# Fitting a nanobody to a Hymenobacter PH domain-containing protein

How can a binder cover greasy helical side chains while also satisfying the charged groups and exposed backbone beside them? Burying hydrocarbon is favorable, but a polar group stripped of water needs a new partner. This site on a PH domain-containing protein from Hymenobacter poses both demands to a 125-residue nanobody.

Target sequence, possibly one domain of the protein: MSIAHSTSAKQFETTLAALGTEDLGQLAAAAPEKIDGWIELLRGGSGTSYDTLIGDLVALKGYLAGGDAAQISASLQTLAENINALADGANPIFLDSLYKLGQKLSDIARELKQL

Starting nanobody: QVQLQESGGGLVQAGGSLRLSCAASGRTSDITAMGWFRQAPGKEREFVAAIYTALGATKYVDSVKGRFTISRDNSKNTVYLEMNSLKPEDTAVYYCGARVRTYLGPGTTVIEIYWGQGTQVTVSS

Modelled complex:
Amino acid sequence: MSIAHSTSAKQFETTLAALGTEDLGQLAAAAPEKIDGWIELLRGGSGTSYDTLIGDLVALKGYLAGGDAAQISASLQTLAENINALADGANPIFLDSLYKLGQKLSDIARELKQL
Amino acid sequence: QVQLQESGGGLVQAGGSLRLSCAASGRTSDITAMGWFRQAPGKEREFVAAIYTALGATKYVDSVKGRFTISRDNSKNTVYLEMNSLKPEDTAVYYCGARVRTYLGPGTTVIEIYWGQGTQVTVSS
Repeated sequence: MSIAHSTSAKQFETTLAALGTEDLGQLAAAAPEKIDGWIELLRGGSGTSYDTLIGDLVALKGYLAGGDAAQISASLQTLAENINALADGANPIFLDSLYKLGQKLSDIARELKQL
Repeated sequence: QVQLQESGGGLVQAGGSLRLSCAASGRTSDITAMGWFRQAPGKEREFVAAIYTALGATKYVDSVKGRFTISRDNSKNTVYLEMNSLKPEDTAVYYCGARVRTYLGPGTTVIEIYWGQGTQVTVSS
């Protein structure tokens, strides 16, 4: 059992919460590198909930490369739902930040469906 | 207010190519999407392509997929429509549009669409 696993889980939740405060429009330019970094953090942890988020992030990276708004929107919505599920079991200190991130992802998904 | 300046229209033979440009000025920070619509004589205006500020995502009407590409200038509020493999059915006035979202308060958001004057694209057989 490694102290690094516990620290990585807390750092990931903090990183996700901080992402909710960033301009996600700029994420497109650096998104693959940031997404890879998050995937590495999640792989350092444990549990099946992280496996689901890893899959969502891999899919999102692929759809971002394709650029299609409908595919990206669906991927963001799935990620948002899984972030919200993580928040339900998270440390109360991070709960508000994770729900805000989930909501922000849902809002972008909705924007990409509208003309 | 947002102002849109279009350019690049013209006459081209079927199978040819054109590039349309649209430069946005004014309150451009509130733009959430820019794109192109077209209107042929006797028809309703139809959506062609859009590029979203969020993530640079794009959307196309099915009839132009694979032939048209929308892109955005990274340093300017300028959007381009590269039109390849043009067909007589693509003949229309092409309008640049900008979708602007203004937050007025809780539960109150105004969506406005600003339009350019249009540029004629004519594809001859």

All structures and binding outcomes here are computed, not measured in a laboratory. Numbering runs sequentially along each chain, without an antibody scheme. Mutations are always in the binder, and each design is made from and compared with the baseline, the best design so far.

## Design 1

Problem: In the CDR2 loop, Tyr52 touches target Ala69, Glu111, Leu112 and Gln114, while Leu55 rests on target Ala28 and Leu64. CDR3's Arg101 forms a salt bridge with target Glu111. Is Tyr52Phe/Leu55Lys/Arg101Tyr enhancing, neutral or detrimental for affinity?

Solution: Strongly detrimental, by prediction, with no reliable bound structure. Removing a hydroxyl, putting charge on a nonpolar patch and breaking an ion pair could each contribute.

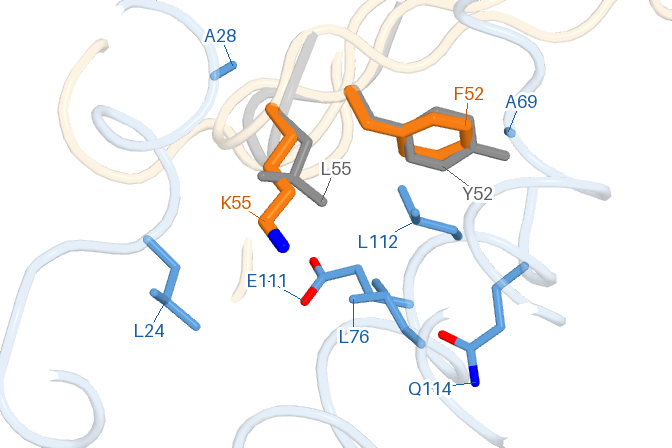
Tyr52Phe and Leu55Lys on the baseline pose near target Ala28, Ala69 and Leu112, with old side chains gray, new ones orange and target residues blue. These views use one predicted model apiece and draw its polar contacts as dashes; the text follows the consensus of the predictions, so the two can differ.

## Design 2

Problem: Leu55Tyr and Arg101Gln alter the contacts with target Ala28, Leu64 and Glu111. Do they strengthen, weaken or preserve binding?

Solution: They weaken it greatly, by this estimate, and no convincing complex emerges. Neutral glutamine cannot form a salt bridge, and tyrosine's hydroxyl may suit the nonpolar patch poorly.

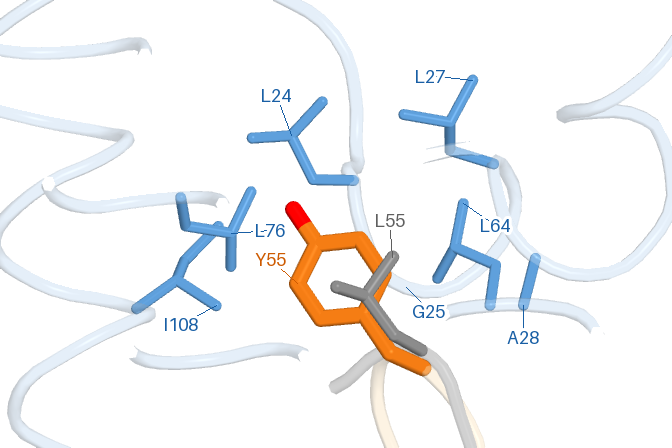
Leu55Tyr on the baseline pose, near target Leu24, Ala28 and Leu64.

## Design 3

Problem: CDR2's Thr53 grazes target Gly25, while CDR3's Arg99 and Arg101 both pair with target Glu111. Is Thr53Arg/Arg99Asn/Arg101Tyr worth pursuing?

Solution: No, it is predicted to bind far worse. Its placement is uncertain, but removing both positive partners of the glutamate is a plausible cause.

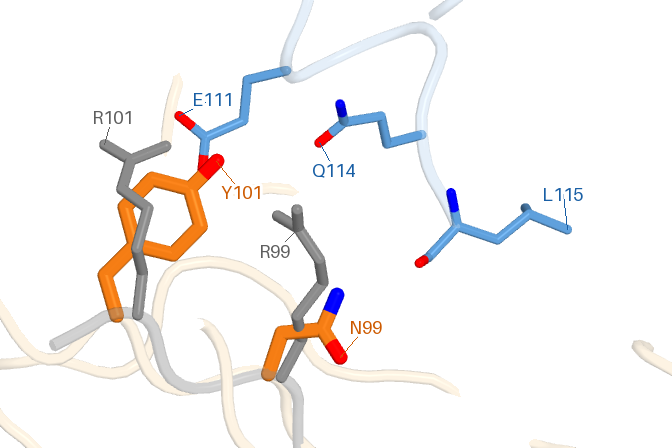
Arg99Asn and Arg101Tyr on the baseline pose, near target Glu111, Gln114 and Leu115.

## Design 4

Problem: Tyr52 hydrogen-bonds to the backbone of target Gln114, and CDR2's Ala57 sits against target Ala69 and Leu112. Is the binder worse after Tyr52Phe and Ala57Leu?

Solution: Yes, much worse in the model, with no dependable pose. Phenylalanine lacks the bonding hydroxyl, and leucine may crowd a space sized for alanine.

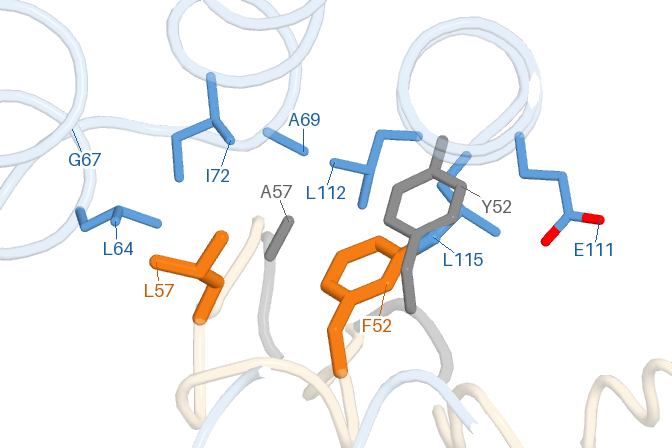
Tyr52Phe and Ala57Leu near target Ala69, Glu111 and Leu112.

## Design 5

Problem: CDR2's Gly56 brushes target Ala28, and Arg101 pairs with target Glu111. How should Gly56Ala/Arg101Leu rank against the baseline?

Solution: Far below it in predicted binding, without a credible docking position. Leucine cannot replace the charge, while alanine may restrict a loop shape that glycine allows.

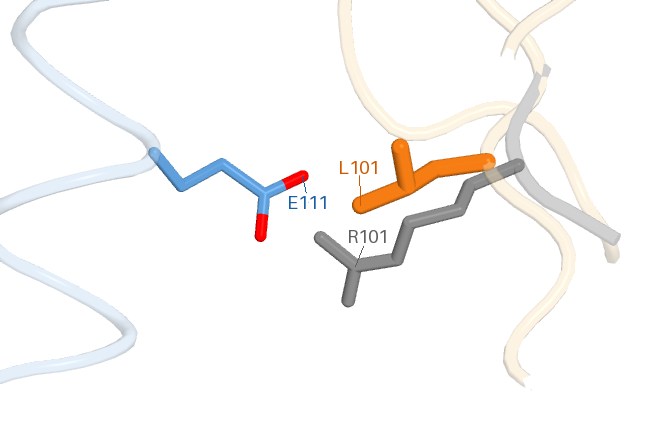
Arg101Leu on the baseline pose, beside target Glu111.

## Design 6

Problem: Leu55 lies against target Ala28 and Leu64. What is the binding consequence of Leu55Phe alone?

Solution: Enhanced predicted binding, so Leu55Phe joins the baseline. Phe55 keeps both contacts, reaches target Leu24 and Ile72, and makes a main-chain hydrogen bond with target Gly25. The larger ring probably fills the hydrophobic patch better. Elsewhere, target Leu115 gains contact with binder Phe37 and loses its packing with binder Lys59, while binder Ala57 leaves target Leu112.

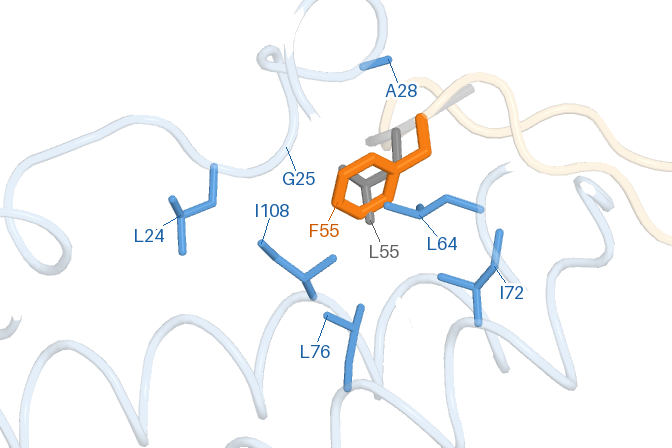
Leu55Phe among target Leu24, Ala28, Leu64 and Ile72.

## Design 7

Problem: CDR3's Gly107 has no lasting target contact. Classify Gly107Thr: enhancing, neutral or detrimental?

Solution: Approximately neutral, by prediction, and the mutation is not kept. Threonine also finds no steady partner, probably because this position lies outside the interface.

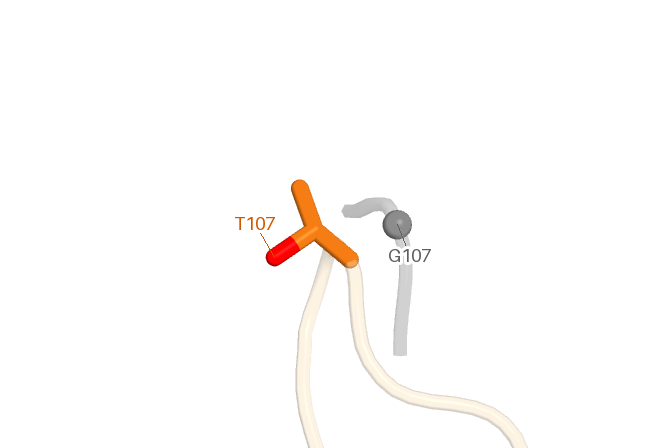
Gly107Thr, with the old binder laid onto the new pose and no target residue close enough to draw.

## Design 8

Problem: Tyr52 now bonds to the backbone of target Leu112 and Gln114, Phe55 occupies the hydrophobic patch, and Arg99 contacts target Gln114 and Leu115. What is your estimate for Tyr52Trp/Phe55Tyr/Arg99Thr: stronger, weaker or preserved binding?

Solution: Much weaker, as computed, with no trustworthy pose. Tryptophan may be too bulky, tyrosine too polar or threonine too short; these causes cannot be separated.

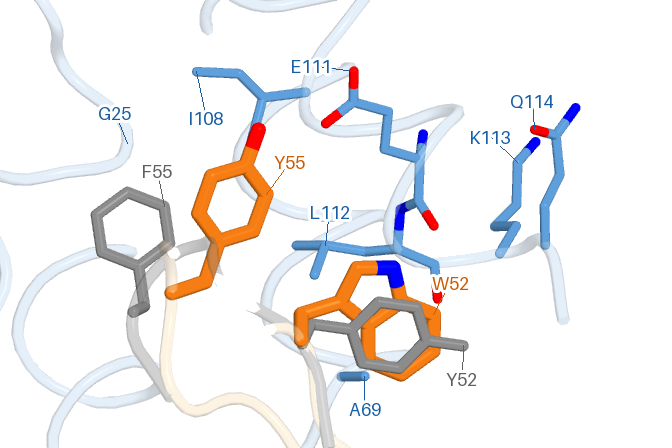
Phe55Tyr and Tyr52Trp on the baseline pose, near target Gly25, Ala69 and Leu112.

## Design 9

Problem: In CDR1, Thr32 skims target Glu111 and Gly35 skims target Leu115. Ala57 rests on target Ala69. Is Thr32Asn/Gly35Ser/Ala57Tyr worth pursuing?

Solution: No, modelled binding is far worse and the complex is unresolved. All three residues grow, so crowding is plausible, especially where tyrosine replaces a closely packed alanine.

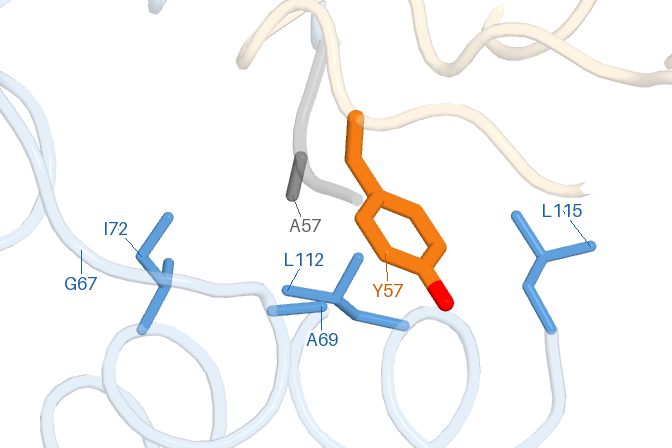
Ala57Tyr near target Gly67, Ala69 and Ile72.

## Design 10

Problem: CDR2's Ala50 just reaches target Leu115, and Arg99 hydrogen-bonds to target Gln114. Do Ala50Asn and Arg99Leu make a worse binder?

Solution: Yes, far worse by prediction, with no reliable placement. Leucine's side chain cannot hydrogen-bond, and asparagine may press a polar amide against the target's leucine.

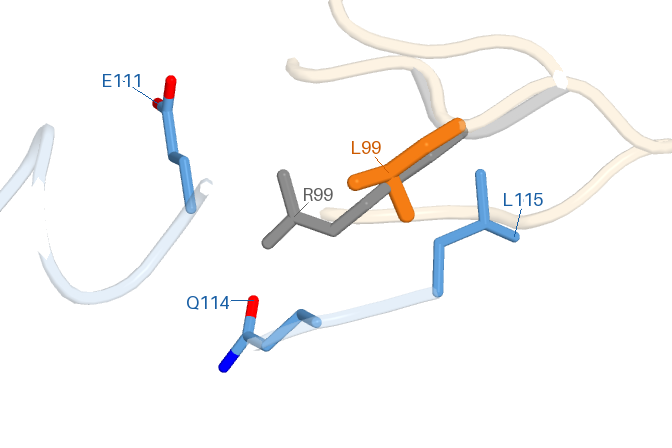
Arg99Leu on the baseline pose, near target Glu111, Gln114 and Leu115.

## Design 11

Problem: Besides bonding to target backbone, Tyr52 nestles against target Ala69, Glu111 and Leu112. Where should Tyr52Ile rank?

Solution: Far below the baseline in computed binding, with no convincing pose. This single mutation isolates position 52. Hydrophobicity alone appears insufficient, since branched isoleucine offers neither a flat ring nor a hydroxyl.

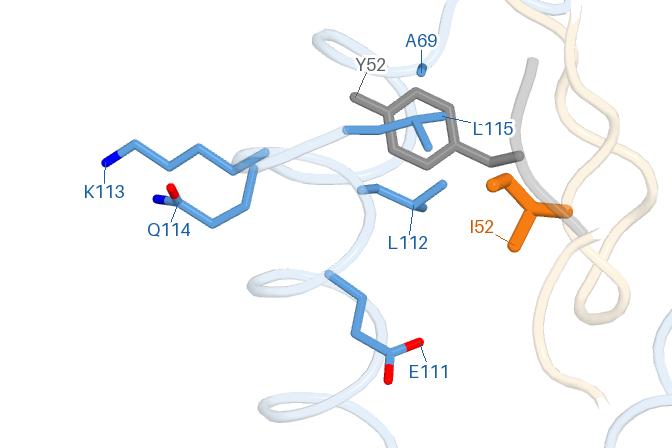
Tyr52Ile near target Ala69, Leu112 and Gln114.

## Design 12

Problem: Gly35 lies at the edge of target Leu115, and Tyr52 bonds to target Leu112 and Gln114. Summarise the consequence of Gly35Ile/Tyr52Asn.

Solution: Sharply reduced predicted binding, without a well-defined complex. Asparagine probably falls short of tyrosine's partners, and isoleucine may obstruct target Leu115.

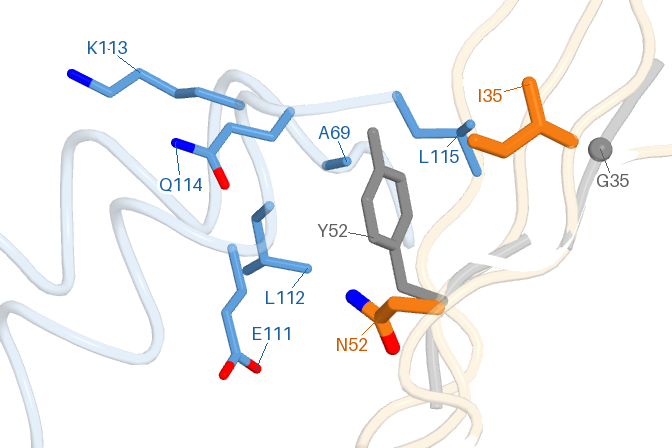
Tyr52Asn and Gly35Ile on the baseline pose, near target Leu112, Gln114 and Leu115.

## Design 13

Problem: Phe55 covers target Leu24, Ala28, Leu64 and Ile72, while CDR2's Thr58 pairs backbone to backbone with target Gly67 and Ala69. Classify the effect of Phe55Met/Thr58Gln.

Solution: Highly detrimental in the model, leaving the pose uncertain. Flexible methionine may fill the patch less well than a rigid ring. Glutamine retains the backbone groups, so the contacts do not explain any share it has.

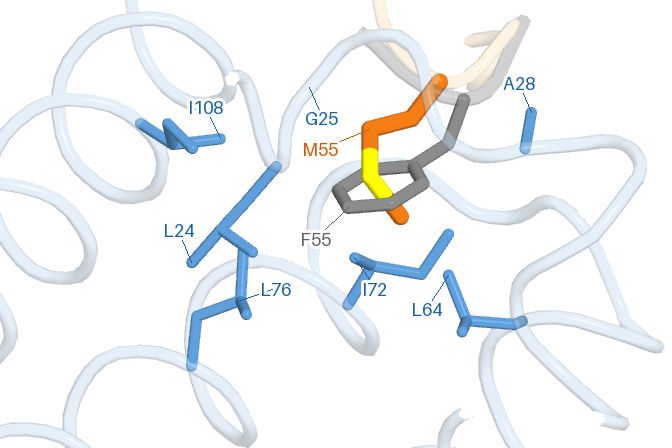
Phe55Met on the baseline pose, among target Leu24, Ala28, Leu64 and Ile72.

## Design 14

Problem: Tyr52 reaches the backbone of target Leu112 and Gln114. Does Tyr52Asn alone strengthen, weaken or preserve binding?

Solution: It weakens it severely, by this estimate, and no dependable pose appears. The loss in Design 12 therefore need not involve Gly35Ile. Hydrogen-bonding ability seems inadequate without tyrosine's reach and packing surface.

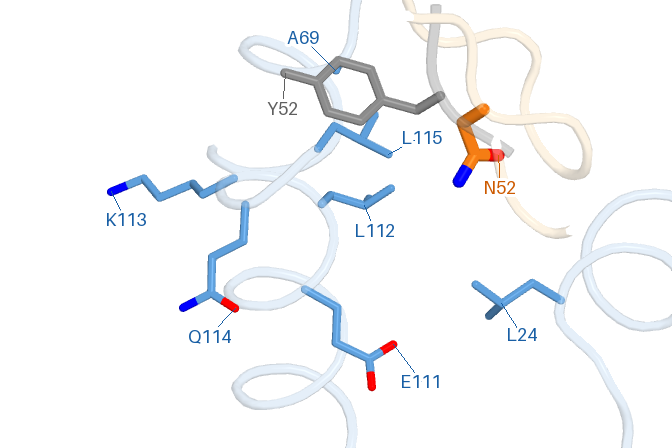
Tyr52Asn near target Ala69, Leu112 and Gln114.

## Design 15

Problem: CDR1's Asp30 has no steady partner, whereas Tyr52 both packs and bonds around target Leu112. Is Asp30Gly/Tyr52His worth pursuing?

Solution: No, predicted binding is worse, though less drastically than with the other Tyr52 replacements. Gly30 stays out of contact. His52 hydrogen-bonds to target Glu111 and touches target Leu112 and Leu115, but lacks tyrosine's backbone bonds. Among other shifts, binder Phe37 and Phe47 lose target Leu115, and binder Phe55 trades target Ile72 for Leu76. A smaller polar ring may be a partial substitute, although Asp30Gly could also matter.

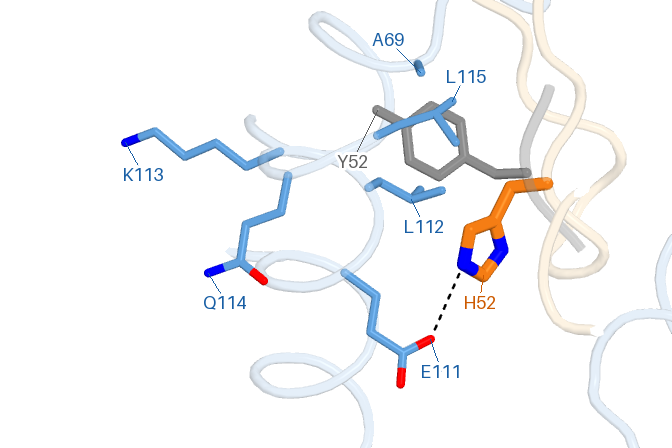
Tyr52His near target Glu111, Leu112 and Leu115.

## Design 16

Problem: Tyr52 lies against the target's acidic Glu111 and nonpolar Ala69 and Leu112. Is the binder worse after Tyr52Lys?

Solution: Yes, it is expected to bind far worse, and it finds no reliable pose. Any attraction to the glutamate apparently cannot repay the loss of the ring and its precisely placed hydroxyl.

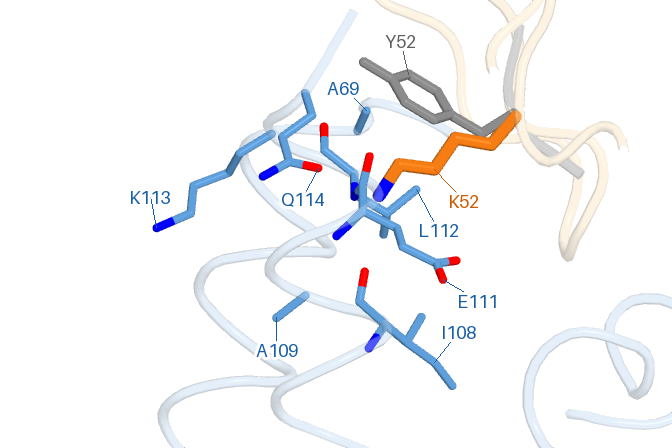
Tyr52Lys on the baseline pose, near target Ala69, Glu111 and Leu112.

## Design 17

Problem: Thr53 grazes target Gly25, Thr58 bonds to target Gly67 and Ala69, and Arg99 contacts target Gln114 and Leu115. How should Thr53Glu/Thr58Trp/Arg99Asn rank?

Solution: Above the baseline in predicted binding, and all three mutations carry forward. Trp58 keeps the main-chain bonds and adds packing against target Gly67 and Asp68. Asn99 bonds to the backbone of target Gln114 and touches target Leu115, while binder Ile111 gains contact with target Gln114. Glu53 has no steady partner.

Tryptophan's broad face plausibly helps, but no mutation is isolated. Arg99Asn also appears in Design 3, so a poor combination need not rule out each of its parts.

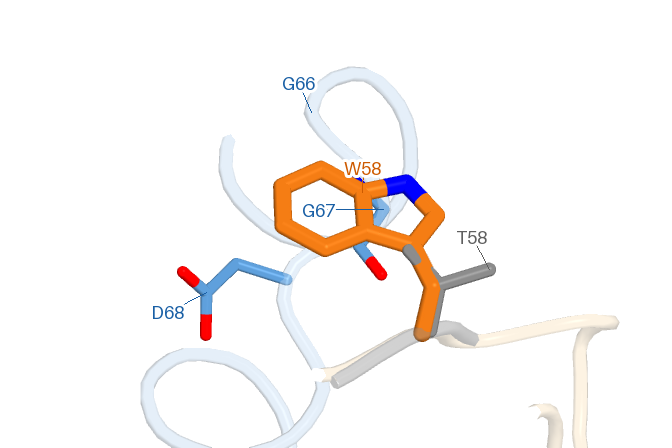
Thr58Trp beside target Gly66, Gly67 and Asp68.

## Design 18

Problem: Thr32 now rests against target Glu111, and CDR3's Gly97 just reaches target Leu115. Summarise the consequence of Thr32Ser/Gly97Ala.

Solution: Enhanced binding is predicted, and both mutations enter the baseline. Ser32 only brushes target Glu111, and Ala97 only brushes target Leu115, so the contacts do not explain the gain. An effect on loop shape is possible.

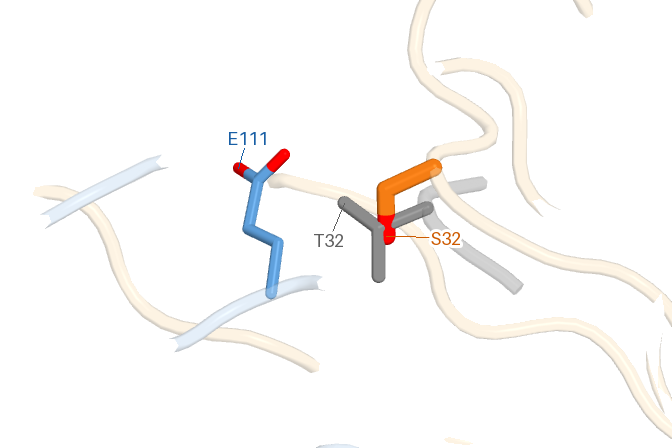
Thr32Ser beside target Glu111.

## Design 19

Problem: Gly35 skims target Leu115, CDR2's Lys59 skims target Ala69 and Leu115, and Arg101 pairs with target Glu111. Is Gly35Arg/Lys59Gly/Arg101Gly enhancing, neutral or detrimental?

Solution: Strongly detrimental, as computed, so the baseline stands. Arg35 packs against target Leu115 and bonds to its backbone, but Gly101 loses the salt bridge and Gly59 only grazes target Ala69. Binder Ala33 and Asn99 lose target Leu115, and Asn99 also loses its bond to target Gln114. These losses probably outweigh the new contacts.

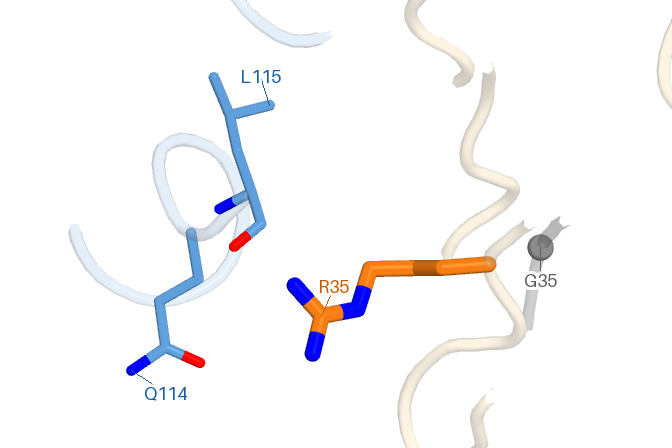
Gly35Arg near target Gln114 and Leu115.

## The resulting nanobody

Design 18 is the best overall, carrying Thr32Ser, Thr53Glu, Leu55Phe, Thr58Trp, Gly97Ala and Arg99Asn. Its predicted binding is far better than the starting nanobody's, and its interface is modelled with moderate confidence.

Final sequence: QVQLQESGGGLVQAGGSLRLSCAASGRTSDISAMGWFRQAPGKEREFVAAIYEAFGAWKYVDSVKGRFTISRDNSKNTVYLEMNSLKPEDTAVYYCAANVRTYLGPGTTVIEIYWGQGTQVTVSS

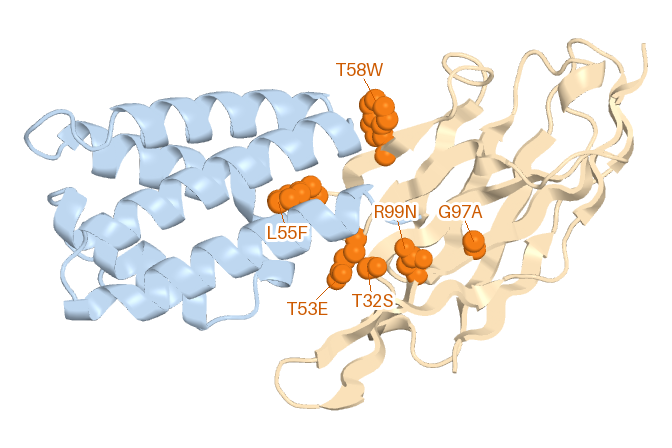
The final complex, with the target pale blue, the binder pale orange and side chains that differ from the start as orange spheres.

## What this target wants from a binder

The predictions favor an aromatic CDR2. The clearest evidence supports Tyr52, which combines ring packing with bonds to the backbone of target Leu112 and Gln114, and Phe55, which finally sits against target Ala28, Leu64, Ile72 and Leu76. Trp58 adds packing to its backbone bonds with target Gly67 and Ala69, though its support comes from a combined change.

Around this core, the predictions favor positive Arg101 opposite target Glu111, a hydrogen-bonding residue such as Asn99 beside target Gln114, and binder Ala33 with framework Phe37 and Phe47 around target Leu115.

They argue most directly against replacing Tyr52. Designs that put polar groups at binder position 55, enlarge Gly35 or Ala57, or remove Arg101 also fare badly, but always alongside other mutations, so those cautions are less certain.